# Reshaping a minibinder for a DinB family protein

The surface this binder covers, on a DinB family protein from a Chloroflexota bacterium, combines an aromatic patch on the target's helices with two charged loops. One loop carries a pair of arginines, the other a lysine and several aspartates.

Target sequence: MAADPRSLGETLLRFYKLAHERLLKAAEDLPPEEFAWSAGPSLHSVAWQLWHAARWDDVFASYFHRALAKDPRAQVWDRESLADRWSLASESMGRRDTGTEMSDEAAEEMRFPAQEKVLGYARLAFAYVEEAITLIPDDELLTVAKDDPDGDTKIDNVLIYLEHLSRHLGMIESIRGLQKTKSKGERESLEDR

Starting binder, 63 residues in three helices: MYLRREEYRSLSEEEKKEYLDEMDRELEERVEEMKASGEDSDEEIQADADEALLNEMKYPPYW

A model of the two together, with the target as the first chain:
């Protein structure tokens, strides 16, 4: 009595949920000051990393809902007017307002709202892409992506953004590691005479 | 016209930005051509354009 085989969509969804769970846990288990902390001009805060990952999931989910579903939906970012509500609307936020190609100066000048609001957005965007993945039949995942010069199928697109989530999780975990090293140095300095 | 993966990876960061900007421009032209034909609904035009944009997104960031 072997278990029923999982579909490709079910397998992809399982790994997206795992990546999302890890991202949220890594970001929510931080004090607010560490959530917003920047290690340097080129290594953006945990807040930025989480927002950036969520923004691309939101873009990705919106495209799949419009491309494959009969009831297209806008991104959570747009439906909730978050750029305006977070007072970010007049700033350059890079390609498709995701942070990609954003200058280091612009990224350092971003003022995210409270940690709980950024986490709240991320949860909505993550749920949105998880829903989108459930809509993609296996045979659609295996079709060649439109105009793809390498002959890649749509599953490559899904896997690319799973890899993207994991990369930013790694950046968040590295930032947390830097924070621990900084805190250890501060405690040792206080203990020395 | 979309580049093969290896061709895109060989570009400088400036060239990558120029390529993506050109692809966005070509997509806008495609959308205008579909509207001008009158054969497709606005929803069909947007769905076609969104599917084409998935190719552009296969090149990860980014940070």
């Amino acid at each position: 009595m072997a278990a029923d085989p999982r579909s490709l969509g079910e397998t992809l969804l399982r790994f997206y949920k795992l990546a999302h769970e890890r991202l949220l846990k890594a970001a929510e288990d931080l004090p607010p000051e560490e959530f917003a902390w920047s290690a340097g001009p080129s290594l953006h805060s945990v807040a930025w990393q989480l927002w950036h990952a969520a923004r691309w999931d939101d873009v990705f989910a919106s495209y799949f809902h419009r491309a494959l579903a009969k009831d297209p939906r806008a991104q959570v970012w747009d439906r909730e007017s978050l750029a305006d509500r977070w007072s970010l609307a007049s700033e350059s936020m890079g390609r498709r307002d995701t942070g990609t190609e954003m200058s280091d100066e612009a990224a350092e000048e971003m003022r995210f709202p409270a940690q709980e609001k950024v986490l709240g957005y991320a949860r909505l965007a993550f749920a949105y892409v998880e829903e989108a993945i459930t809509l993609i039949p296996d045979d659609e995942l295996l079709t060649v992506a439109k105009d793809d010069p390498d002959g890649d199928t749509k599953i490559d697109n899904v896997l690319i953004y799973l890899e993207h989530l994991s990369r930013h999780l790694g950046m968040i975990e590295s930032i947390r590691g830097l924070q621990k090293t900084k805190s250890k140095g501060e405690r040792e300095s206080l203990e020395d005479r | 016209m979309y580049l093969r993966r290896e061709e895109y990876r060989s570009l400088s960061e400036e060239e990558k930005k120029e390529y993506l900007d050109e692809m966005d421009r070509e997509l806008e032209e495609r959308v205008e051509e579909m509207k001008a034909s009158g054969e497709d609904s606005d929803e069909e035009i947007q769905a076609d354009a969104d599917e084409a944009l998935l190719n552009e997104m296969k090149y990860p960031p980014y940070w």

All structures and effects on binding here come from computation rather than laboratory measurement. Each variant is built from, and compared with, the best design so far. Replacements are always in the binder, and the residues they contact belong to the target.

## Leucine 20 to aspartate

Leu20, in helix 2, rests against the target's Arg95. What happens if it becomes an acid?

Predicted affinity decreases sharply, and the model cannot place the binder reliably. Despite the opposite charges, this spot may need a nonpolar side chain against the arginine's hydrocarbon stem.

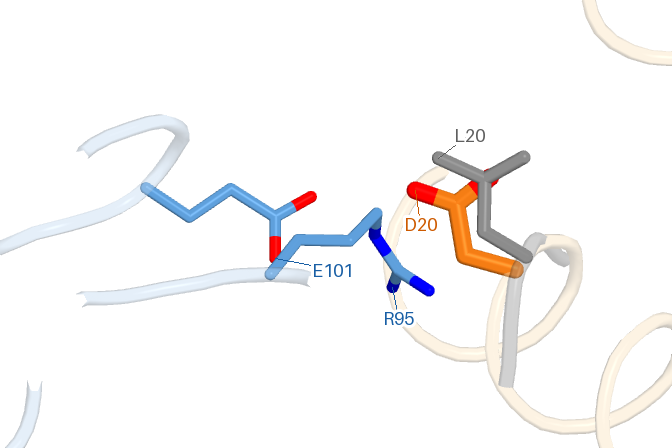
Leucine 20 to aspartate, laid onto the earlier pose near Arg95 and Glu101, with the old side chain gray, the new one orange and target residues blue. Dashes in these pictures mark polar contacts in a single prediction; some don't hold up in repeat predictions, and the text doesn't count them.

## Aspartate 24 to asparagine

Asp24, also in helix 2, forms salt bridges with the target's Arg95 and Arg96. How does its neutral counterpart fare?

Predicted binding is essentially unchanged. Asn24 hydrogen-bonds to Arg96, which may offset the lost ion pairs.

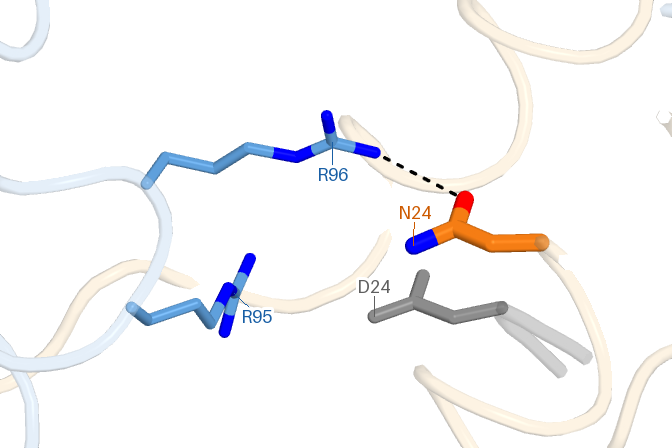
Aspartate 24 to asparagine, with the target's Arg95 and Arg96.

## Leucine 53 to arginine and proline 61 to alanine

Leu53, in helix 3, lies against the target's Tyr63, while Pro61, in the tail, touches His164. What does replacing both do?

The variant comes out ahead in the prediction, and both replacements are kept. Arg53 still meets Tyr63, though near the like-charged Arg96. Ala61 has no lasting partner, but the binder's Pro60 gains contact with Trp56. The tail may settle better, although neither replacement can be credited alone.

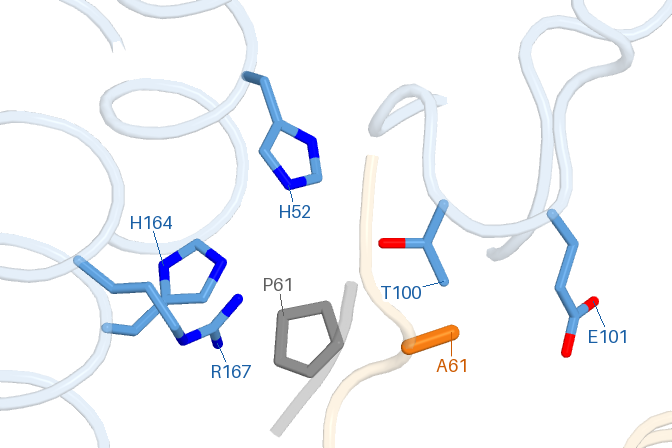
Proline 61 to alanine, with the target's His52, Thr100, Glu101, His164 and Arg167.

## Aspartate 50 to serine

Asp50, in helix 3, touches the target's Tyr63, Arg66 and Ala67 and pairs its charge with Arg66. Does that charge matter?

The variant ranks about the same. Ser50 touches all three residues, suggesting that the salt bridge adds little.

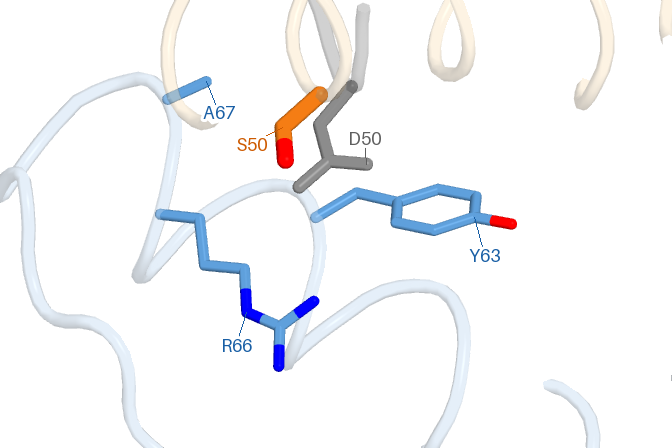
Aspartate 50 to serine, with the target's Tyr63, Arg66 and Ala67.

## Asparagine 55 to threonine

In the best design so far, Asn55 of helix 3 only grazes the target's Lys146, Asp147, Asp148 and Asn157. What does threonine do here?

Predicted binding is improved, and Thr55 is carried forward. It hydrogen-bonds to the backbone of Lys146 and nestles against Lys146 and Asp148. Its compact, branched shape probably holds a hydroxyl in place while supplying nonpolar contact.

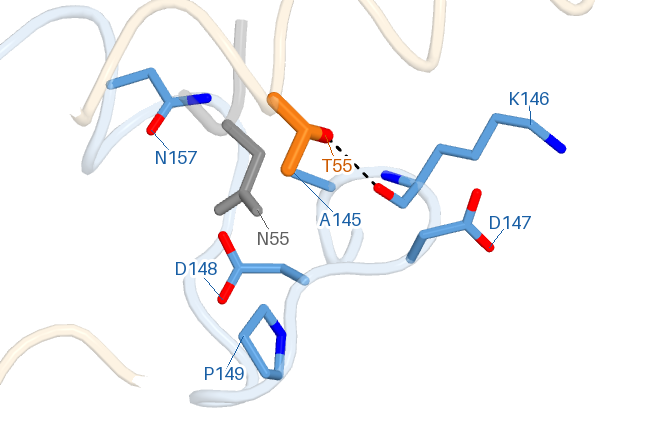
Asparagine 55 to threonine, with the target's Ala145 through Pro149 and Asn157.

## Leucine 3 to isoleucine

Leu3, in the opening loop, brushes the target's Pro149 and Asp150. Does moving its branch point matter?

Predicted affinity holds steady. Ile3 is equally peripheral, so its shape probably counts for little.

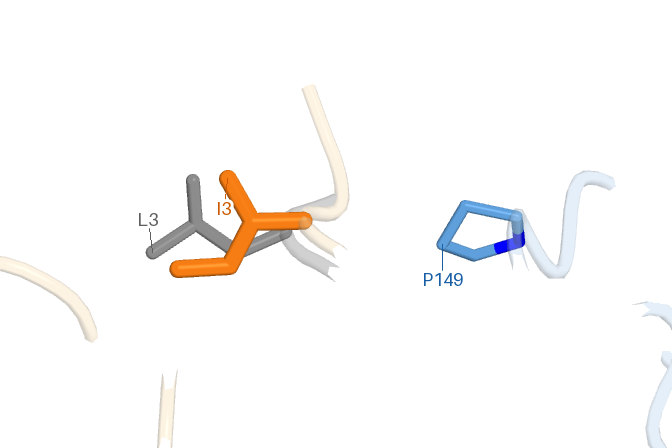
Leucine 3 to isoleucine, with the target's Pro149.

## Glutamate 51 to tryptophan

Glu51, in helix 3, touches the target's Lys146 and forms a salt bridge with Lys154, but sits near the negative Glu140. How does a large ring compare?

The two designs are roughly level in silico. Trp51 touches those three residues plus Ala67 and Leu68, while the binder's Leu54 loses Leu68. The added surface may merely replace what is given up.

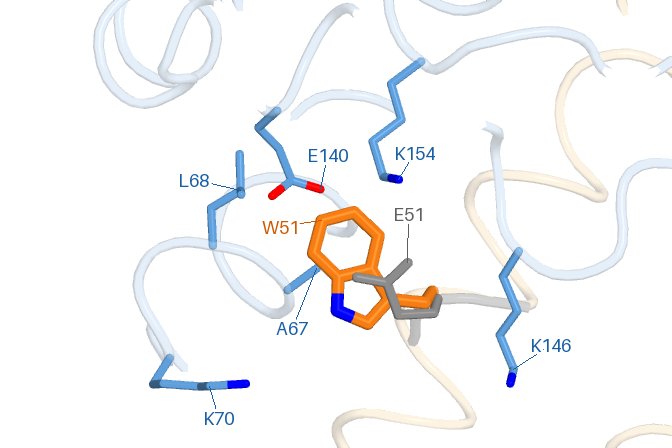
Glutamate 51 to tryptophan, with the target's Ala67, Leu68, Glu140, Lys146 and Lys154.

## Leucine 54 to valine and lysine 58 to histidine

Leu54, in helix 3, fits against the target's Phe60, Phe64, Ala67 and Leu68. Lys58, just past the helix, forms salt bridges with Asp148, Asp150 and Asp152. What follows from shortening both?

The variant falls far behind in the prediction. Val54 reaches only Tyr63, and His58 offers the aspartates hydrogen bonds in place of ion pairs. Poorer hydrophobic filling, the loss of a full positive charge, or both could be responsible.

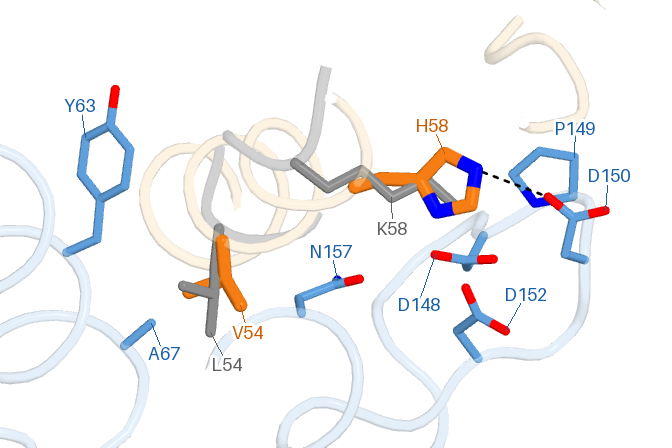
Leucine 54 to valine and lysine 58 to histidine, with the target's Tyr63, Ala67, Asp148, Asp150 and Asp152.

## Arginine 4 to threonine and glutamate 6 to lysine

Arg4, in the opening loop, hydrogen-bonds to the backbone of the target's Pro149. Glu6, in helix 1, has no regular partner. What does this pair of replacements do?

Predicted binding stays about where it was. Thr4 leans on Pro149, perhaps making up for the hydrogen bond, and Lys6 remains unengaged.

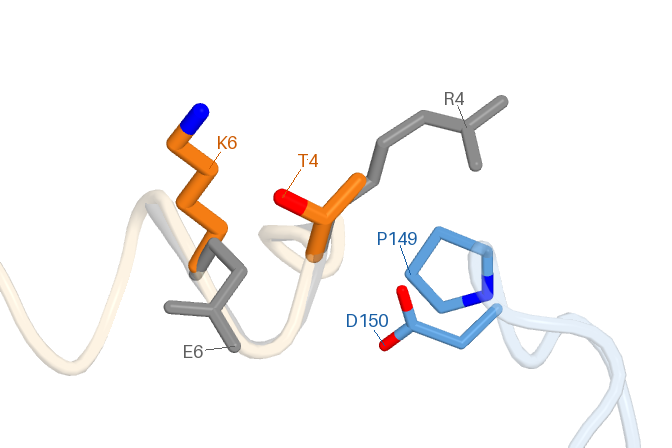
Arginine 4 to threonine and glutamate 6 to lysine, with the target's Pro149 and Asp150.

## Arginine 4 to threonine

What if Arg4, with its hydrogen bond to the target's Pro149, is replaced alone?

The ranking again hardly moves. Thr4 makes the same contact with Pro149, suggesting that the two replacements in the pair were not masking each other.

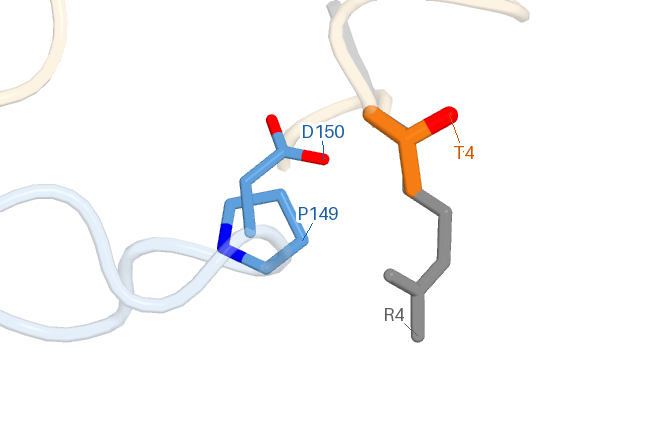
Arginine 4 to threonine, with the target's Pro149 and Asp150.

## Tyrosine 2 to phenylalanine

Tyr2, in the opening loop, lies against the target's Asp147 and Pro149. What does removing its hydroxyl do?

Predicted affinity is about the same. Phe2 keeps both contacts, so the ring appears sufficient.

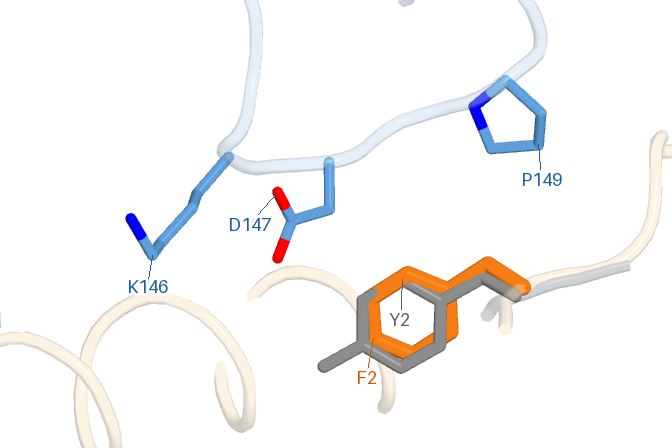
Tyrosine 2 to phenylalanine, with the target's Lys146, Asp147 and Pro149.

## Aspartate 24 to arginine

Asp24 still bridges the target's Arg95 and Arg96. What happens when its charge is reversed?

The variant underperforms in silico, and Arg24 finds no stable contact. Since neutral asparagine is tolerated, the likely trouble is a longer, positive side chain facing two arginines, more than the missing negative charge.

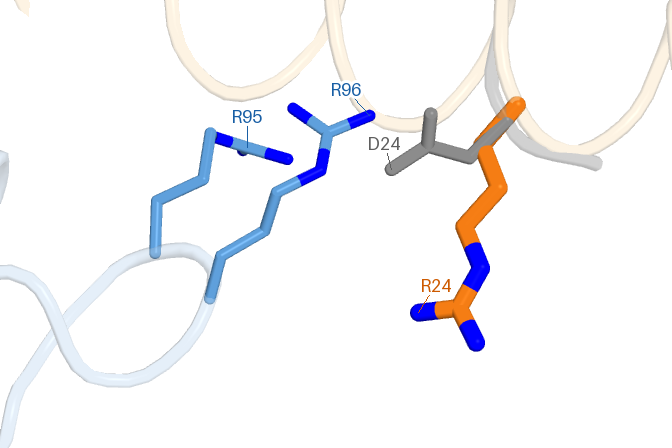
Aspartate 24 to arginine, with the target's Arg95 and Arg96.

## Leucine 3 to tyrosine and arginine 5 to threonine

Leu3 skims the target's Pro149 and Asp150. Arg5, in helix 1, touches Asp150, hydrogen-bonds to it through the backbone and forms a salt bridge with Asp152. How does replacing both turn out?

Predicted binding is reduced. The pose shifts: Tyr3 meets Arg95, Thr5 loses its hold, and the binder's Tyr2 leaves Asp147 and Pro149. Either replacement might pull this end of the binder out of position.

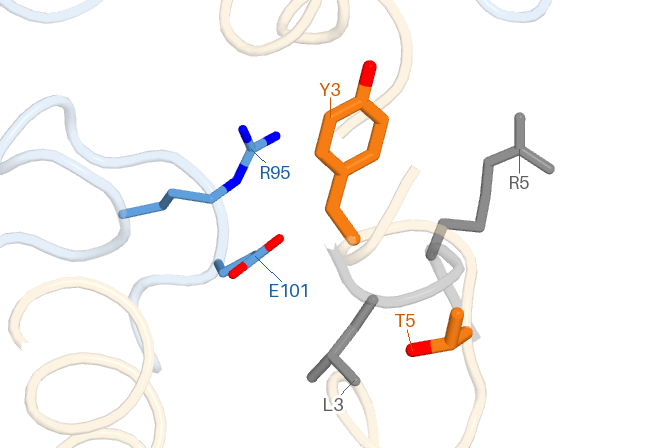
Leucine 3 to tyrosine and arginine 5 to threonine, with the old binder laid onto the new pose near the target's Arg95 and Glu101.

## Alanine 52 to leucine

Ala52, in helix 3, scarcely reaches the target's Lys146. What does a larger nonpolar side chain do?

Predicted affinity increases, and Leu52 joins the best design so far. It lies against Lys146 and Asp147, probably covering nonpolar parts of the loop that alanine leaves exposed. The gain comes even though the binder's Glu51 loses its salt bridge with Lys154.

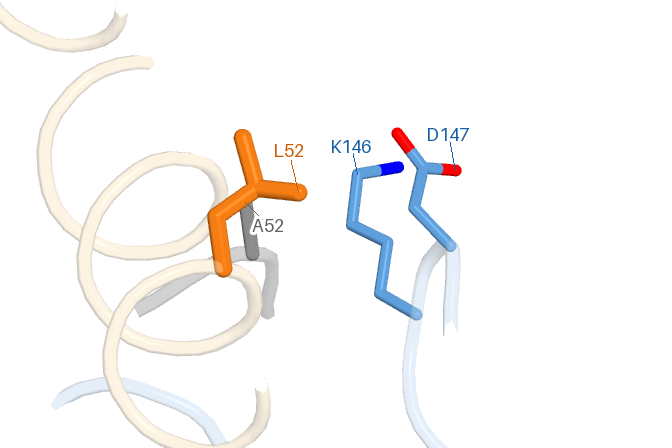
Alanine 52 to leucine, with the target's Lys146 and Asp147.

## Alanine 47 to arginine and tryptophan 63 to methionine

Ala47, in helix 3, lightly touches the target's Arg66 and Ala67, and the binder's terminal Trp63 rests on Met171. What comes of replacing both?

Neither design clearly leads in the prediction. Arg47 stays marginal, while Met63 contacts Thr100 and Glu101 instead, hinting that the chain's end has more than one acceptable position.

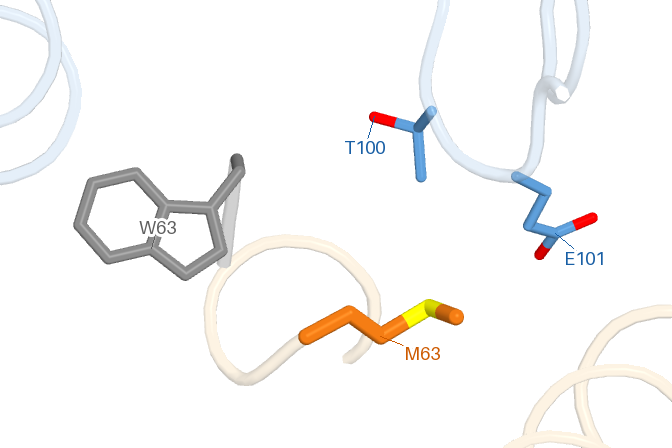
Tryptophan 63 to methionine, with the old binder laid onto the new pose near the target's Thr100 and Glu101.

## Methionine 57 to glycine

Met57, at the end of helix 3, presses against the target's Trp56 and Arg96, and its backbone hydrogen-bonds to Tyr161. What does removing the side chain do?

The variant ranks worse. Gly57 only brushes Ile160 and Tyr161, and the binder's Pro60 loses Trp56. Glycine probably leaves a gap and may loosen the helix end.

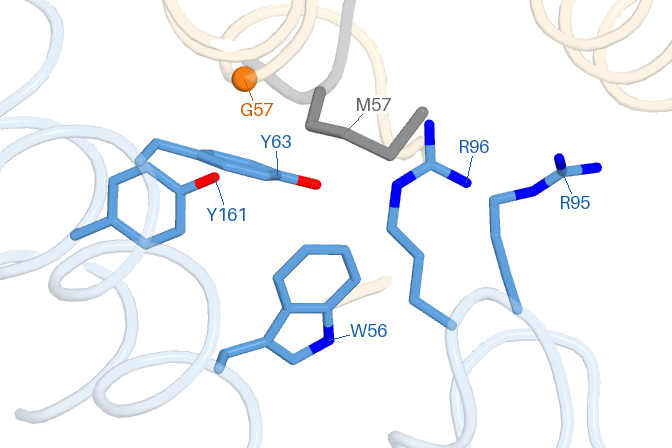
Methionine 57 to glycine, with the target's Trp56, Tyr63, Arg95, Arg96 and Tyr161.

## Arginine 5 to tyrosine and aspartate 24 to phenylalanine

Arg5 engages the target's Asp150 and Asp152, and Asp24 pairs with Arg95 and Arg96. How do aromatic rings fare at both sites?

Predicted binding is greatly reduced. Tyr5 retains only the backbone hydrogen bond to Asp150, and Phe24 hardly reaches Arg96. Giving up ion pairs on both charged loops probably explains this, though each replacement's share is unknown.

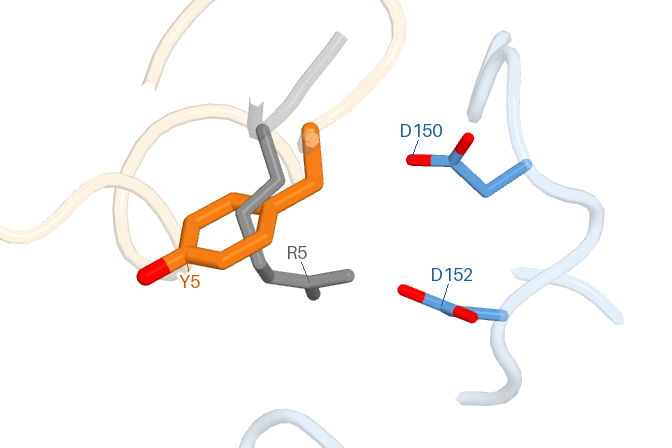
Arginine 5 to tyrosine, with the target's Asp150 and Asp152.

## Alanine 47 to arginine

What if Ala47, at the fringe of the target's Arg66 and Ala67, is replaced alone?

Predicted binding is practically unchanged. Arg47 just grazes Ala67, so this position seems to contribute little.

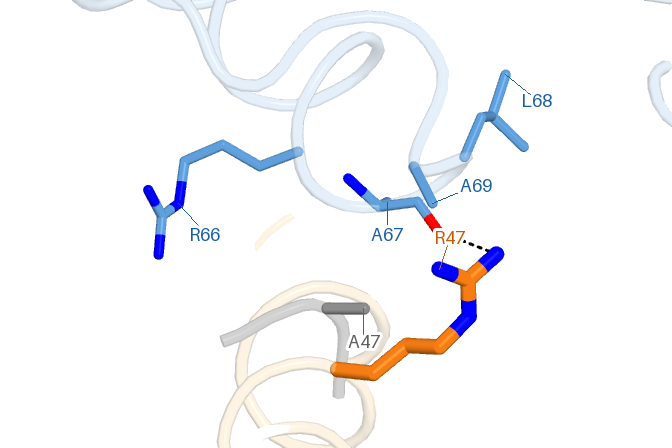
Alanine 47 to arginine, with the target's Arg66 through Ala69.

## The resulting design

The best design overall carries leucine 53 to arginine, proline 61 to alanine, asparagine 55 to threonine and alanine 52 to leucine. It ranks far better than the start, with a confidently predicted interface.

Final sequence: MYLRREEYRSLSEEEKKEYLDEMDRELEERVEEMKASGEDSDEEIQADADELRLTEMKYPAYW

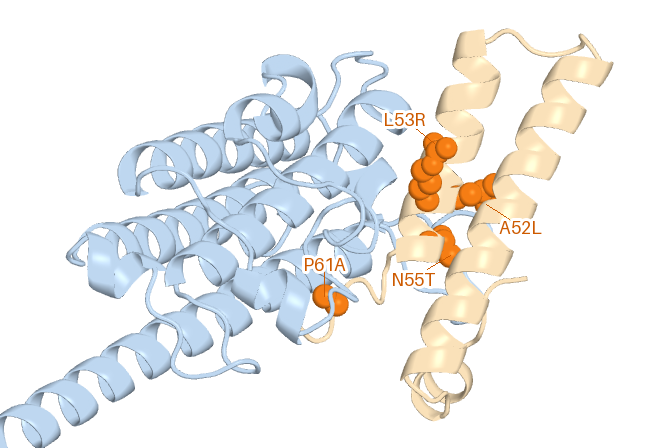
The whole final complex, with the target pale blue, the binder pale orange and side chains that differ from the start as orange spheres.

## What this target wants from a binder

The predictions favor close packing from helix 3. Leu52 and Thr55 fit the target's loop around Lys146, with threonine adding a hydrogen bond to its backbone. Met57 supplies bulk against Trp56, and Leu54 meets the patch of Phe60, Tyr63 and Phe64. Arg53 and Ala61 are favored as a pair.

Facing the target's aspartates at 148, 150 and 152, the predictions favor long, positive side chains, the binder's Arg5 and Lys58, although these and Leu54 are only ever replaced in pairs. Opposite the target's Arg95 and Arg96, they favor nonpolar Leu20 and a small acid or amide at binder position 24.

Binder positions 2, 4, 6, 47, 50, 51 and 63 tolerate the replacements tried. The predictions argue against an acid at 20, a positive charge at 24, glycine at 57, and paired replacements that remove the positive charge at 5 or 58.